# Mutating a nanobody against a DUF2922 protein

An arginine projects from a β-strand of the DUF2922 domain-containing protein from Bacillaceae, offering a positive charge beside a largely nonpolar surface. The nanobody examined here is modelled against this site. Its structures and every effect on binding are computed rather than measured, and are best read as plausible estimates.

Target sequence: MDQTLELRFRTDMGQTVTIRVPEPKPELTAEVIGEAMDVLMATPVFSGNAGLIQTKLDARIVSRAIETIELENE

Starting nanobody: QVQLVESGGGLVQAGGSLRLSCAASGFSISGADNGWYRQAPGKQRELVAAIYRDGSLEYADFVKGRFTISRGNAKNTVYLQMNSLSVEDTAVYYCATLRFDRESGYYDAYWGQGTQVTVSS

In silico complex, binder last:
């Protein structure tokens, strides 16, 4: 099962920015996630067209399961 | 699988130099924003230097011209040359990459596990 942590923010230009963290560590708590979002907000690594990250909106875990169906020729 | 692996840390005397490397695998650093961060015990992680996808550079004020960030696209590696080190530079140094994914419209953030830099007086 593939898991991705999606962190969602509002920028100073009113845009929504989603930052994905693939393969997040297991047993994440809301506290740990909030601290990670605070680091991203305090760090200007995301200067781009959408503006500067200003406000935390939410965080979500997105899980994907893959079931392979094997095909036979004939 | 995407991976960032830092190296080049260690123990160094004050006034000395170190060169940190951040090797990326599973994606190209070309077209991404790359940065070095550091975290000293009991302190919040802070930006040291960034090199953006357009080639522009950013340095924290405390760098004061002592560090240089660069990247070697052919080796898929980001570097931090650190000169004139002082005890205050002692920290775990992390590289990070922010990559825009056009298909989703989202950014992907990757962090390395860090390399320890210790500066003795």
């Amino acid at each position: 099962m593939d898991q991705t942590l999606e962190l969602r923010f509002r920028t100073d230009m009113g845009q929504t920015v989603t930052i994905r963290v693939p393969e997040p560590k297991p047993e994440l708590t809301a506290e740990v996630i909030g601290e990670a979002m605070d680091v991203l907000m305090a760090t200007p690594v995301f200067s781009g067209n959408a503006g500067l990250i200003q406000t935390k909106l939410d965080a979500r875990i997105v899980s994907r399961a893959i079931e392979t169906i094997e095909l036979e020729n004939e | 699988q995407v991976q960032l692996v830092e190296s080049g840390g260690g123990l160094v005397q004050a006034g000395g130099s170190l060169r940190l490397s951040c090797a990326a695998s599973g994606f190209s650093i070309s077209g991404a924003d790359n940065g070095w961060y550091r975290q000293a015990p009991g302190k919040q992680r802070e930006l040291v230097a960034a090199i953006y996808r357009d080639g522009s550079l950013e340095y924290a004020d405390f760098v004061k011209g002592r560090f240089t960030i660069s990247r070697g696209n052919a080796k898929n590696t980001v570097y931090l040359q650190m000169n004139s080190l002082s005890v205050e530079d002692t920290a775990v140094y992390y590289c990070a990459t922010l990559r825009f994914d056009r298909e989703s419209g989202y950014y992907d953030a990757y962090w390395g596990q860090g390399t320890q830099v210790t500066v003795s007086s």

Numbering is sequential along each chain, not by an antibody scheme, and residues belong to the nanobody unless assigned to the target.

In the starting model, CDR3 pairs with the target strand through backbone hydrogen bonds from Y107 and A109. Target R20 forms salt bridges with the nanobody's D101 and D108, hydrogen-bonds to S104 and lies against Y106. The nanobody's Y37, L47, Y52, E58 and L98 cover the target segment from T43 to F46. Each variant is built on and compared with the current lead, initially this design.

## S28T

Once S28T is introduced, the predicted interaction with the target persists essentially unaltered. Neither serine nor threonine makes a stable contact from this CDR1 position, so the added methyl group presumably has nothing to engage. Elsewhere, L47 loses contact with target P44. The mutation is not retained.

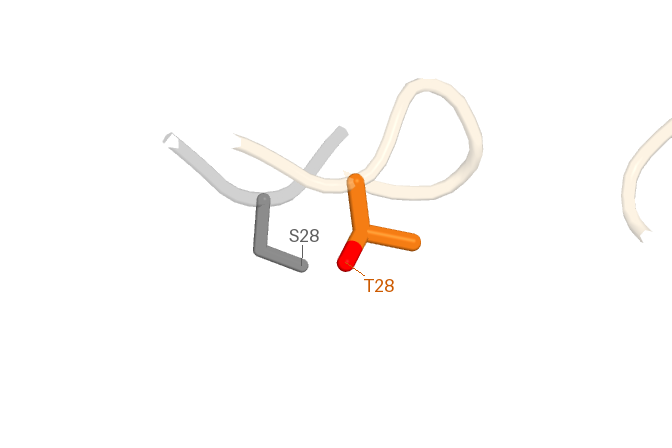
S28T is shown with the old side chain in gray and the new in orange; target residues, otherwise blue, are too distant to appear. Throughout, dashed lines are the polar contacts of just the one model drawn; only those that persist from model to model count as bonds in the text.

## E58W+Y107L

When E58W+Y107L is introduced into the current lead, predicted binding is weakened. E58 in CDR2 originally rests on target P44, while Y107 in CDR3 lies against target V17 and I19 and pairs with the backbone of target T18 and R20. The variant cannot be placed reliably, so its contacts are unknown. Leucine may cover the strand less well than an aromatic ring, but the bulky tryptophan could equally be responsible.

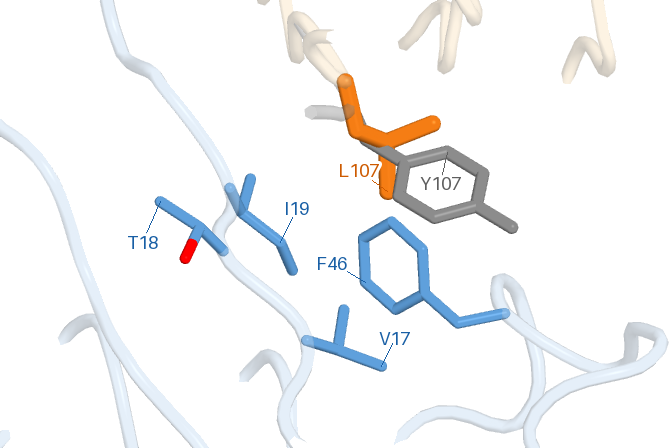
Y107L is overlaid on the earlier design's pose beside target V17, T18, I19 and F46.

## E58F+D108E

It would seem that E58F+D108E leaves predicted affinity lower. The mutations alter the CDR2 contact with target P44 and a CDR3 salt bridge to target R20, and no dependable binding orientation emerges. Glutamate keeps the charge, though its extra methylene may misplace the carboxylate. That effect cannot be separated from the phenylalanine's.

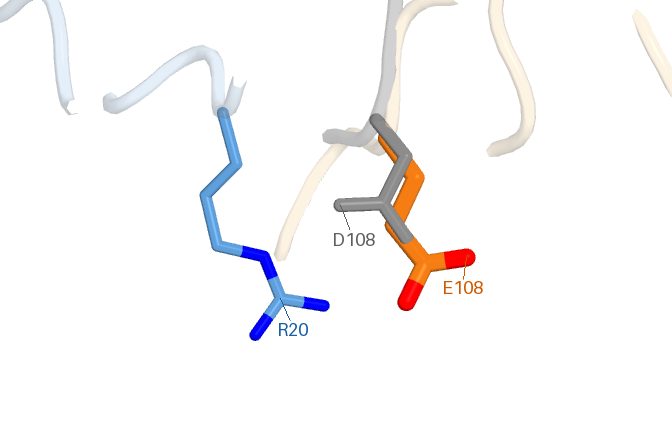
D108E is overlaid on the earlier design's pose beside target R20.

## Y106R

Once Y106R is introduced, the modelled interaction weakens. The CDR3 tyrosine lies across target T18 and R20, whereas the arginine variant has no well-defined placement. An aromatic ring is a good neighbour for a guanidinium group, and replacing it with another positive charge plausibly exchanges packing for repulsion.

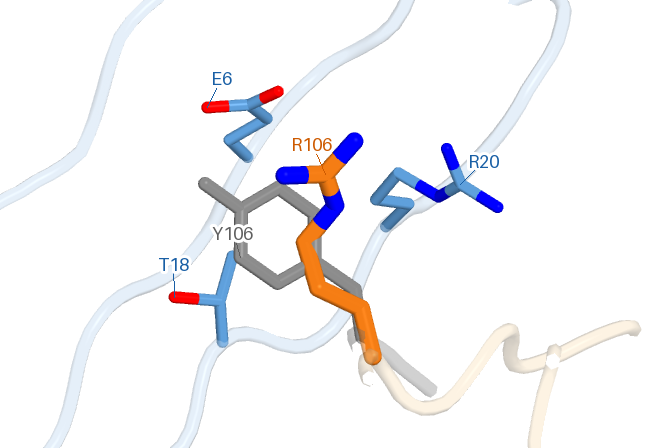
Y106R is superimposed on the earlier design's pose with target E6, T18 and R20.

## D108Y+Y110V

When D108Y+Y110V is introduced into the current lead, binding is predicted to weaken. Within CDR3, this removes a carboxylate paired with target R20 and shrinks the side chain resting on target P22. Either loss could matter, but the resulting complex is too uncertain to distinguish them.

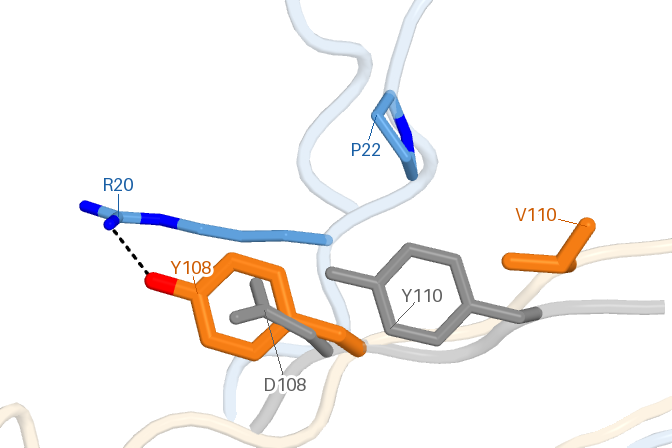
D108Y+Y110V is shown with target R20 and P22.

## D33L+S104F

It would seem that D33L+S104F leaves computed affinity lower. In the lead, D33 in CDR1 only grazes target V45, and S104 in CDR3 hydrogen-bonds to target R20. No trustworthy arrangement is found for the variant. Phenylalanine cannot supply the serine's hydroxyl, which is one possible cause, although the leucine may contribute.

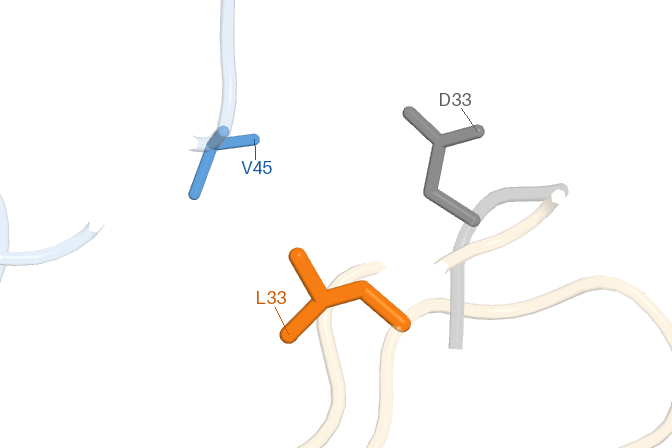
D33L is shown beside target V45.

## D33N

Once D33N is introduced, the predicted interaction remains much as it was. Asparagine, like aspartate, only brushes target V45, suggesting that the charge at this CDR1 position matters little in this setting. The mutation is not carried forward.

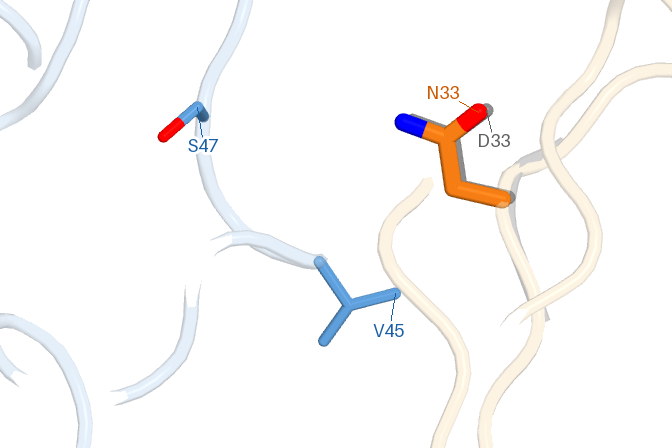
D33N is shown with target V45 and S47.

## S104Y

When S104Y is introduced into the current lead, modelled binding is weakened. The serine hydrogen-bonds to target R20, while the tyrosine variant cannot be positioned with confidence. Tyrosine also has a hydroxyl, but carries it much farther from the backbone. Together with the earlier variant containing S104F, this suggests that the position suits a small polar residue. The starting design remains the lead.

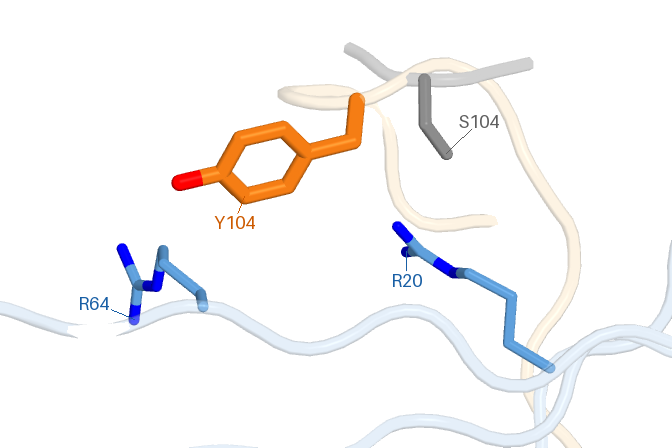
S104Y is overlaid on the earlier design's pose with target R20 and R64.

## E58H+L98F

It would seem that E58H+L98F leaves predicted affinity higher. Histidine preserves the CDR2 contact with target P44. In CDR3, where leucine meets only target F46, phenylalanine also reaches target L40 and V45, and framework Q44 gains a contact with target V39. Fuller coverage of this nonpolar patch is a likely explanation, although removing a charge beside the proline may also help. The pair is carried forward in the new lead.

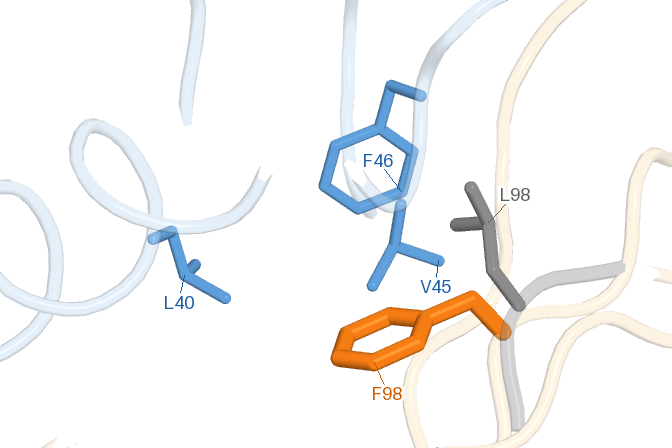
L98F is shown with target L40, V45 and F46.

## Y52W+D101E

Once Y52W+D101E is introduced, the computed interaction persists with little change. In CDR2, tryptophan still lies against target P44 and V45 but lacks the tyrosine's hydrogen bonds to their backbone. In CDR3, the D101 salt bridge to target R20 gives way to a marginal contact, and D108 stops packing against that arginine. These losses do not explain the neutral outcome, and neither mutation is kept.

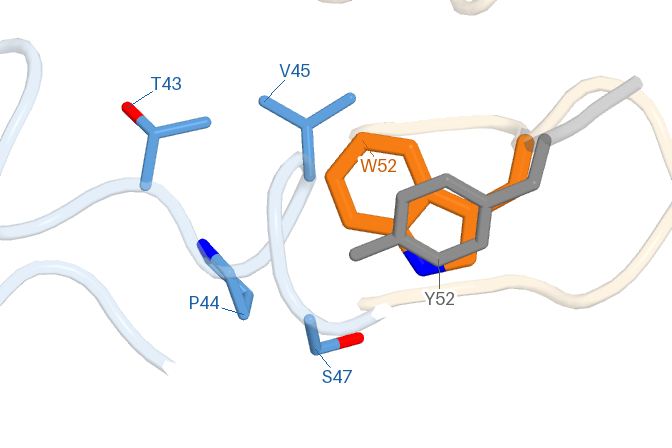
Y52W is shown with target T43, P44, V45 and S47.

## F98Y+Y106H

When F98Y+Y106H is introduced into the current lead, predicted binding is weakened. Both CDR3 positions keep their partners: target L40, V45 and F46 for residue 98, and target T18 and R20 for residue 106. The contacts therefore offer no explanation. A hydroxyl may be costly in the nonpolar patch, or the smaller histidine ring may cover the arginine less well.

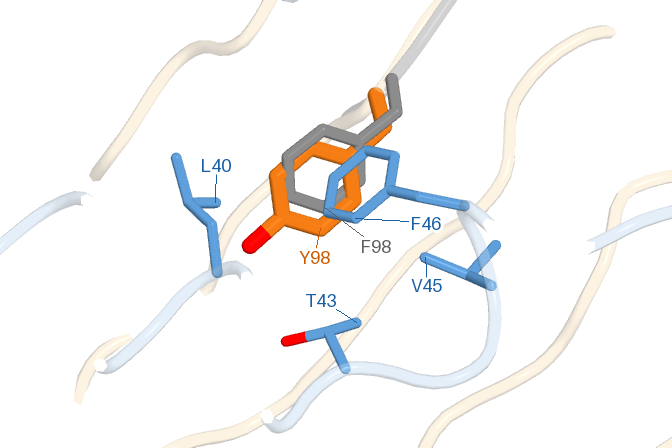
F98Y is shown with target L40, T43, V45 and F46.

## Y52G+S56G

It would seem that Y52G+S56G leaves expected affinity higher. Y52 packs against target P44 and V45 and hydrogen-bonds to their backbone, whereas glycine scarcely reaches the valine. Position 56, also in CDR2, has no persistent contact before or after. Q44 shifts from target V39 to target E35, L47 leaves target T43, and D108 loses its packing on target R20.

Since contacts are mostly lost, they do not account for the gain. The glycines may let CDR2 settle more comfortably, but neither is tested alone. Both enter the lead.

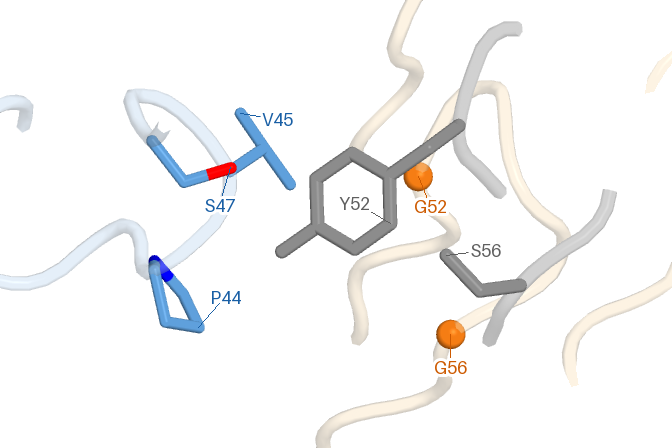
Y52G+S56G is shown with target P44, V45 and S47.

## A109L

Once A109L is introduced, the predicted interaction strengthens. Alanine at this CDR3 position contributes only backbone hydrogen bonding to target R20. Leucine keeps that pairing and adds side-chain contacts with target I19 and L40, probably filling nonpolar space between strand and helix.

The surrounding interface also adjusts. Target F46 exchanges its contact with the nanobody's F98 for contacts with D33 and A50, D33 leaves target V45, and Q44 moves from target E35 to target D38. This variant becomes the current lead.

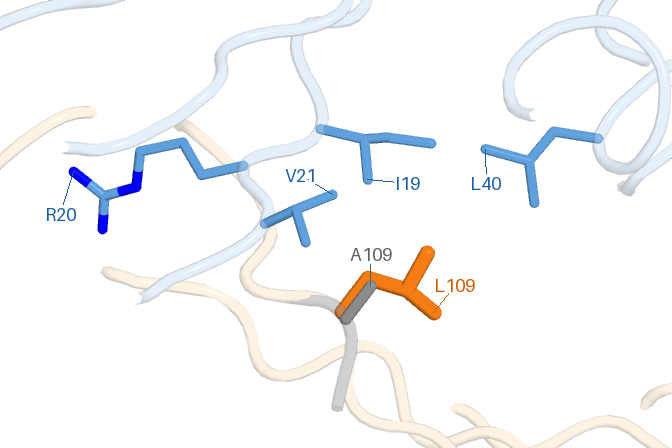
A109L is shown with target I19, R20, V21 and L40.

## F98V

When F98V is introduced into the current lead, predicted binding is greatly weakened. The phenylalanine now spans target I19, L40 and T43, whereas valine meets only target F46. Neighbouring contacts rearrange, and framework R45 loses target V39. A short, branched side chain presumably leaves the hydrophobic centre underfilled, and new contacts such as that of L47 with target T43 do not appear to compensate.

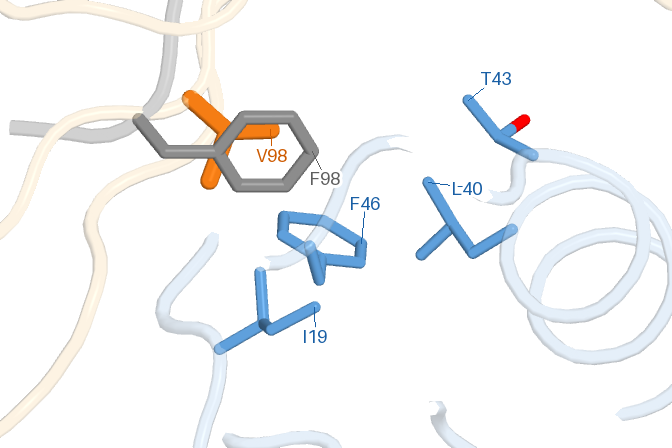
F98V is shown with target I19, L40, T43 and F46.

## D33L+H58W

It would seem that D33L+H58W leaves modelled affinity lower. Residue 33 switches from target F46 to target V45, and residue 58 keeps target P44 but loses target L52. A50 also separates from target F46, and framework W111 from target V39, although Q44 gains a hydrogen bond to the backbone of target E35. The more hydrophobic side chains may disturb the fit around the target loop, but their individual effects are unresolved.

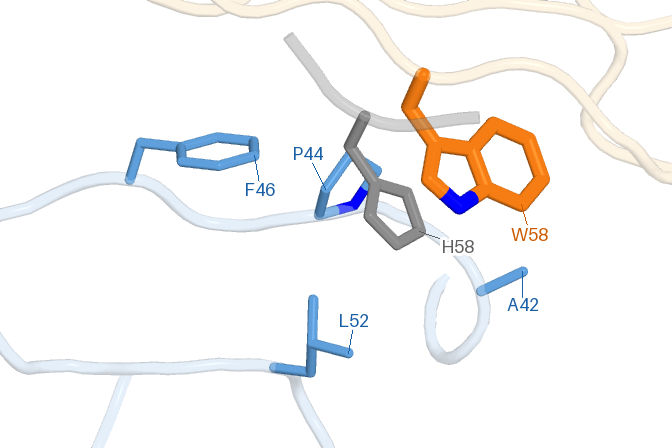
H58W is shown with target A42, P44, F46 and L52.

## G52V

Once G52V is introduced, the computed interaction weakens. Glycine lies just within reach of target F46, while valine presses on target V45. D33 and A50 both lose target F46, which returns to the nanobody's F98. A side chain here may obstruct the arrangement the target loop adopts in the lead, or restrict the CDR2 backbone.

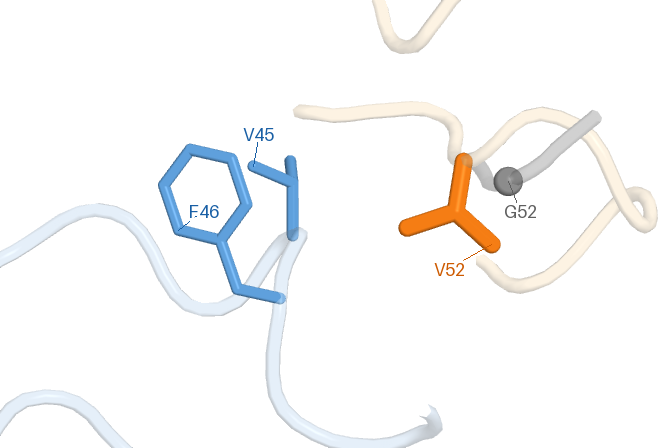
G52V is shown with target V45 and F46.

## G52M+Y107F

When G52M+Y107F is introduced into the current lead, binding is expected to weaken. Methionine, like valine, contacts target V45, and D33 again loses target F46. F107 preserves the strand pairing and the contact with target V17, but trades target V45 for target I19 and F46 and loses the tyrosine's hydrogen bond to target S47. Added bulk at position 52 could suffice to explain the result, so the value of the hydroxyl remains uncertain.

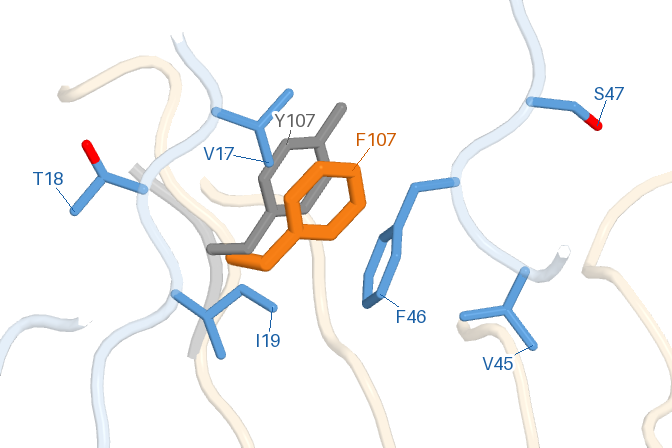
Y107F is shown with target V17, T18, I19, V45, F46 and S47.

## H58Q

It would seem that H58Q leaves predicted affinity lower. Glutamine maintains the CDR2 contact with target P44 but loses target L52, as tryptophan does. The compact histidine ring may fit between these residues better than either a flexible amide or a larger ring. Histidine is retained.

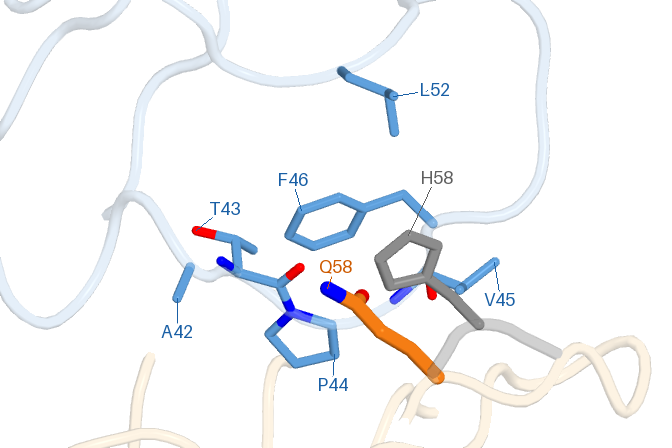
H58Q is shown with target P44, L52 and neighbouring residues.

## Y52G+S56G+E58H+L98F+A109L

The best design overall is the lead established by A109L, which carries Y52G+S56G+E58H+L98F+A109L. It is predicted to bind far better than the starting nanobody, and its interface is modelled with confidence.

Final sequence: QVQLVESGGGLVQAGGSLRLSCAASGFSISGADNGWYRQAPGKQRELVAAIGRDGGLHYADFVKGRFTISRGNAKNTVYLQMNSLSVEDTAVYYCATFRFDRESGYYDLYWGQGTQVTVSS

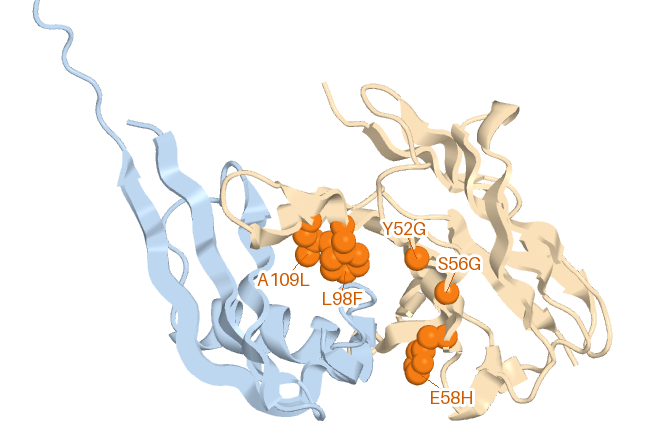
The final complex is shown with the target in pale blue, the nanobody in pale orange and the side chains that differ from the start as orange spheres.

## What the target wants from a binder

The predictions favor a CDR3 that pairs with the backbone of target T18 and R20 through positions 107 and 109, while filling the nonpolar surface around target I19 and L40. Leucine serves better than alanine at 109, and phenylalanine far better than valine at 98. Each preference is supported by a single mutation.

Around target R20, the favored design keeps a small hydrogen-bonding serine at 104, an aromatic tyrosine at 106 and aspartates at 101 and 108, although the salt bridge from 101 is lost in one paired variant without evident cost. Y107 covers target V17 and V45, and Y110 covers target P22. The evidence for 107, 108 and 110 comes only from paired mutations. Framework Y37, R45 and W111 meet target V39 but are never varied.

In CDR2, the predictions favor histidine at 58, against target P44 and L52, and glycine at 52, near target F46; the separate value of glycine at 56 is unknown. They argue against shrinking residue 98, placing a positive charge at 106 or a large ring at 104, and restoring bulk at 52 beside the target loop.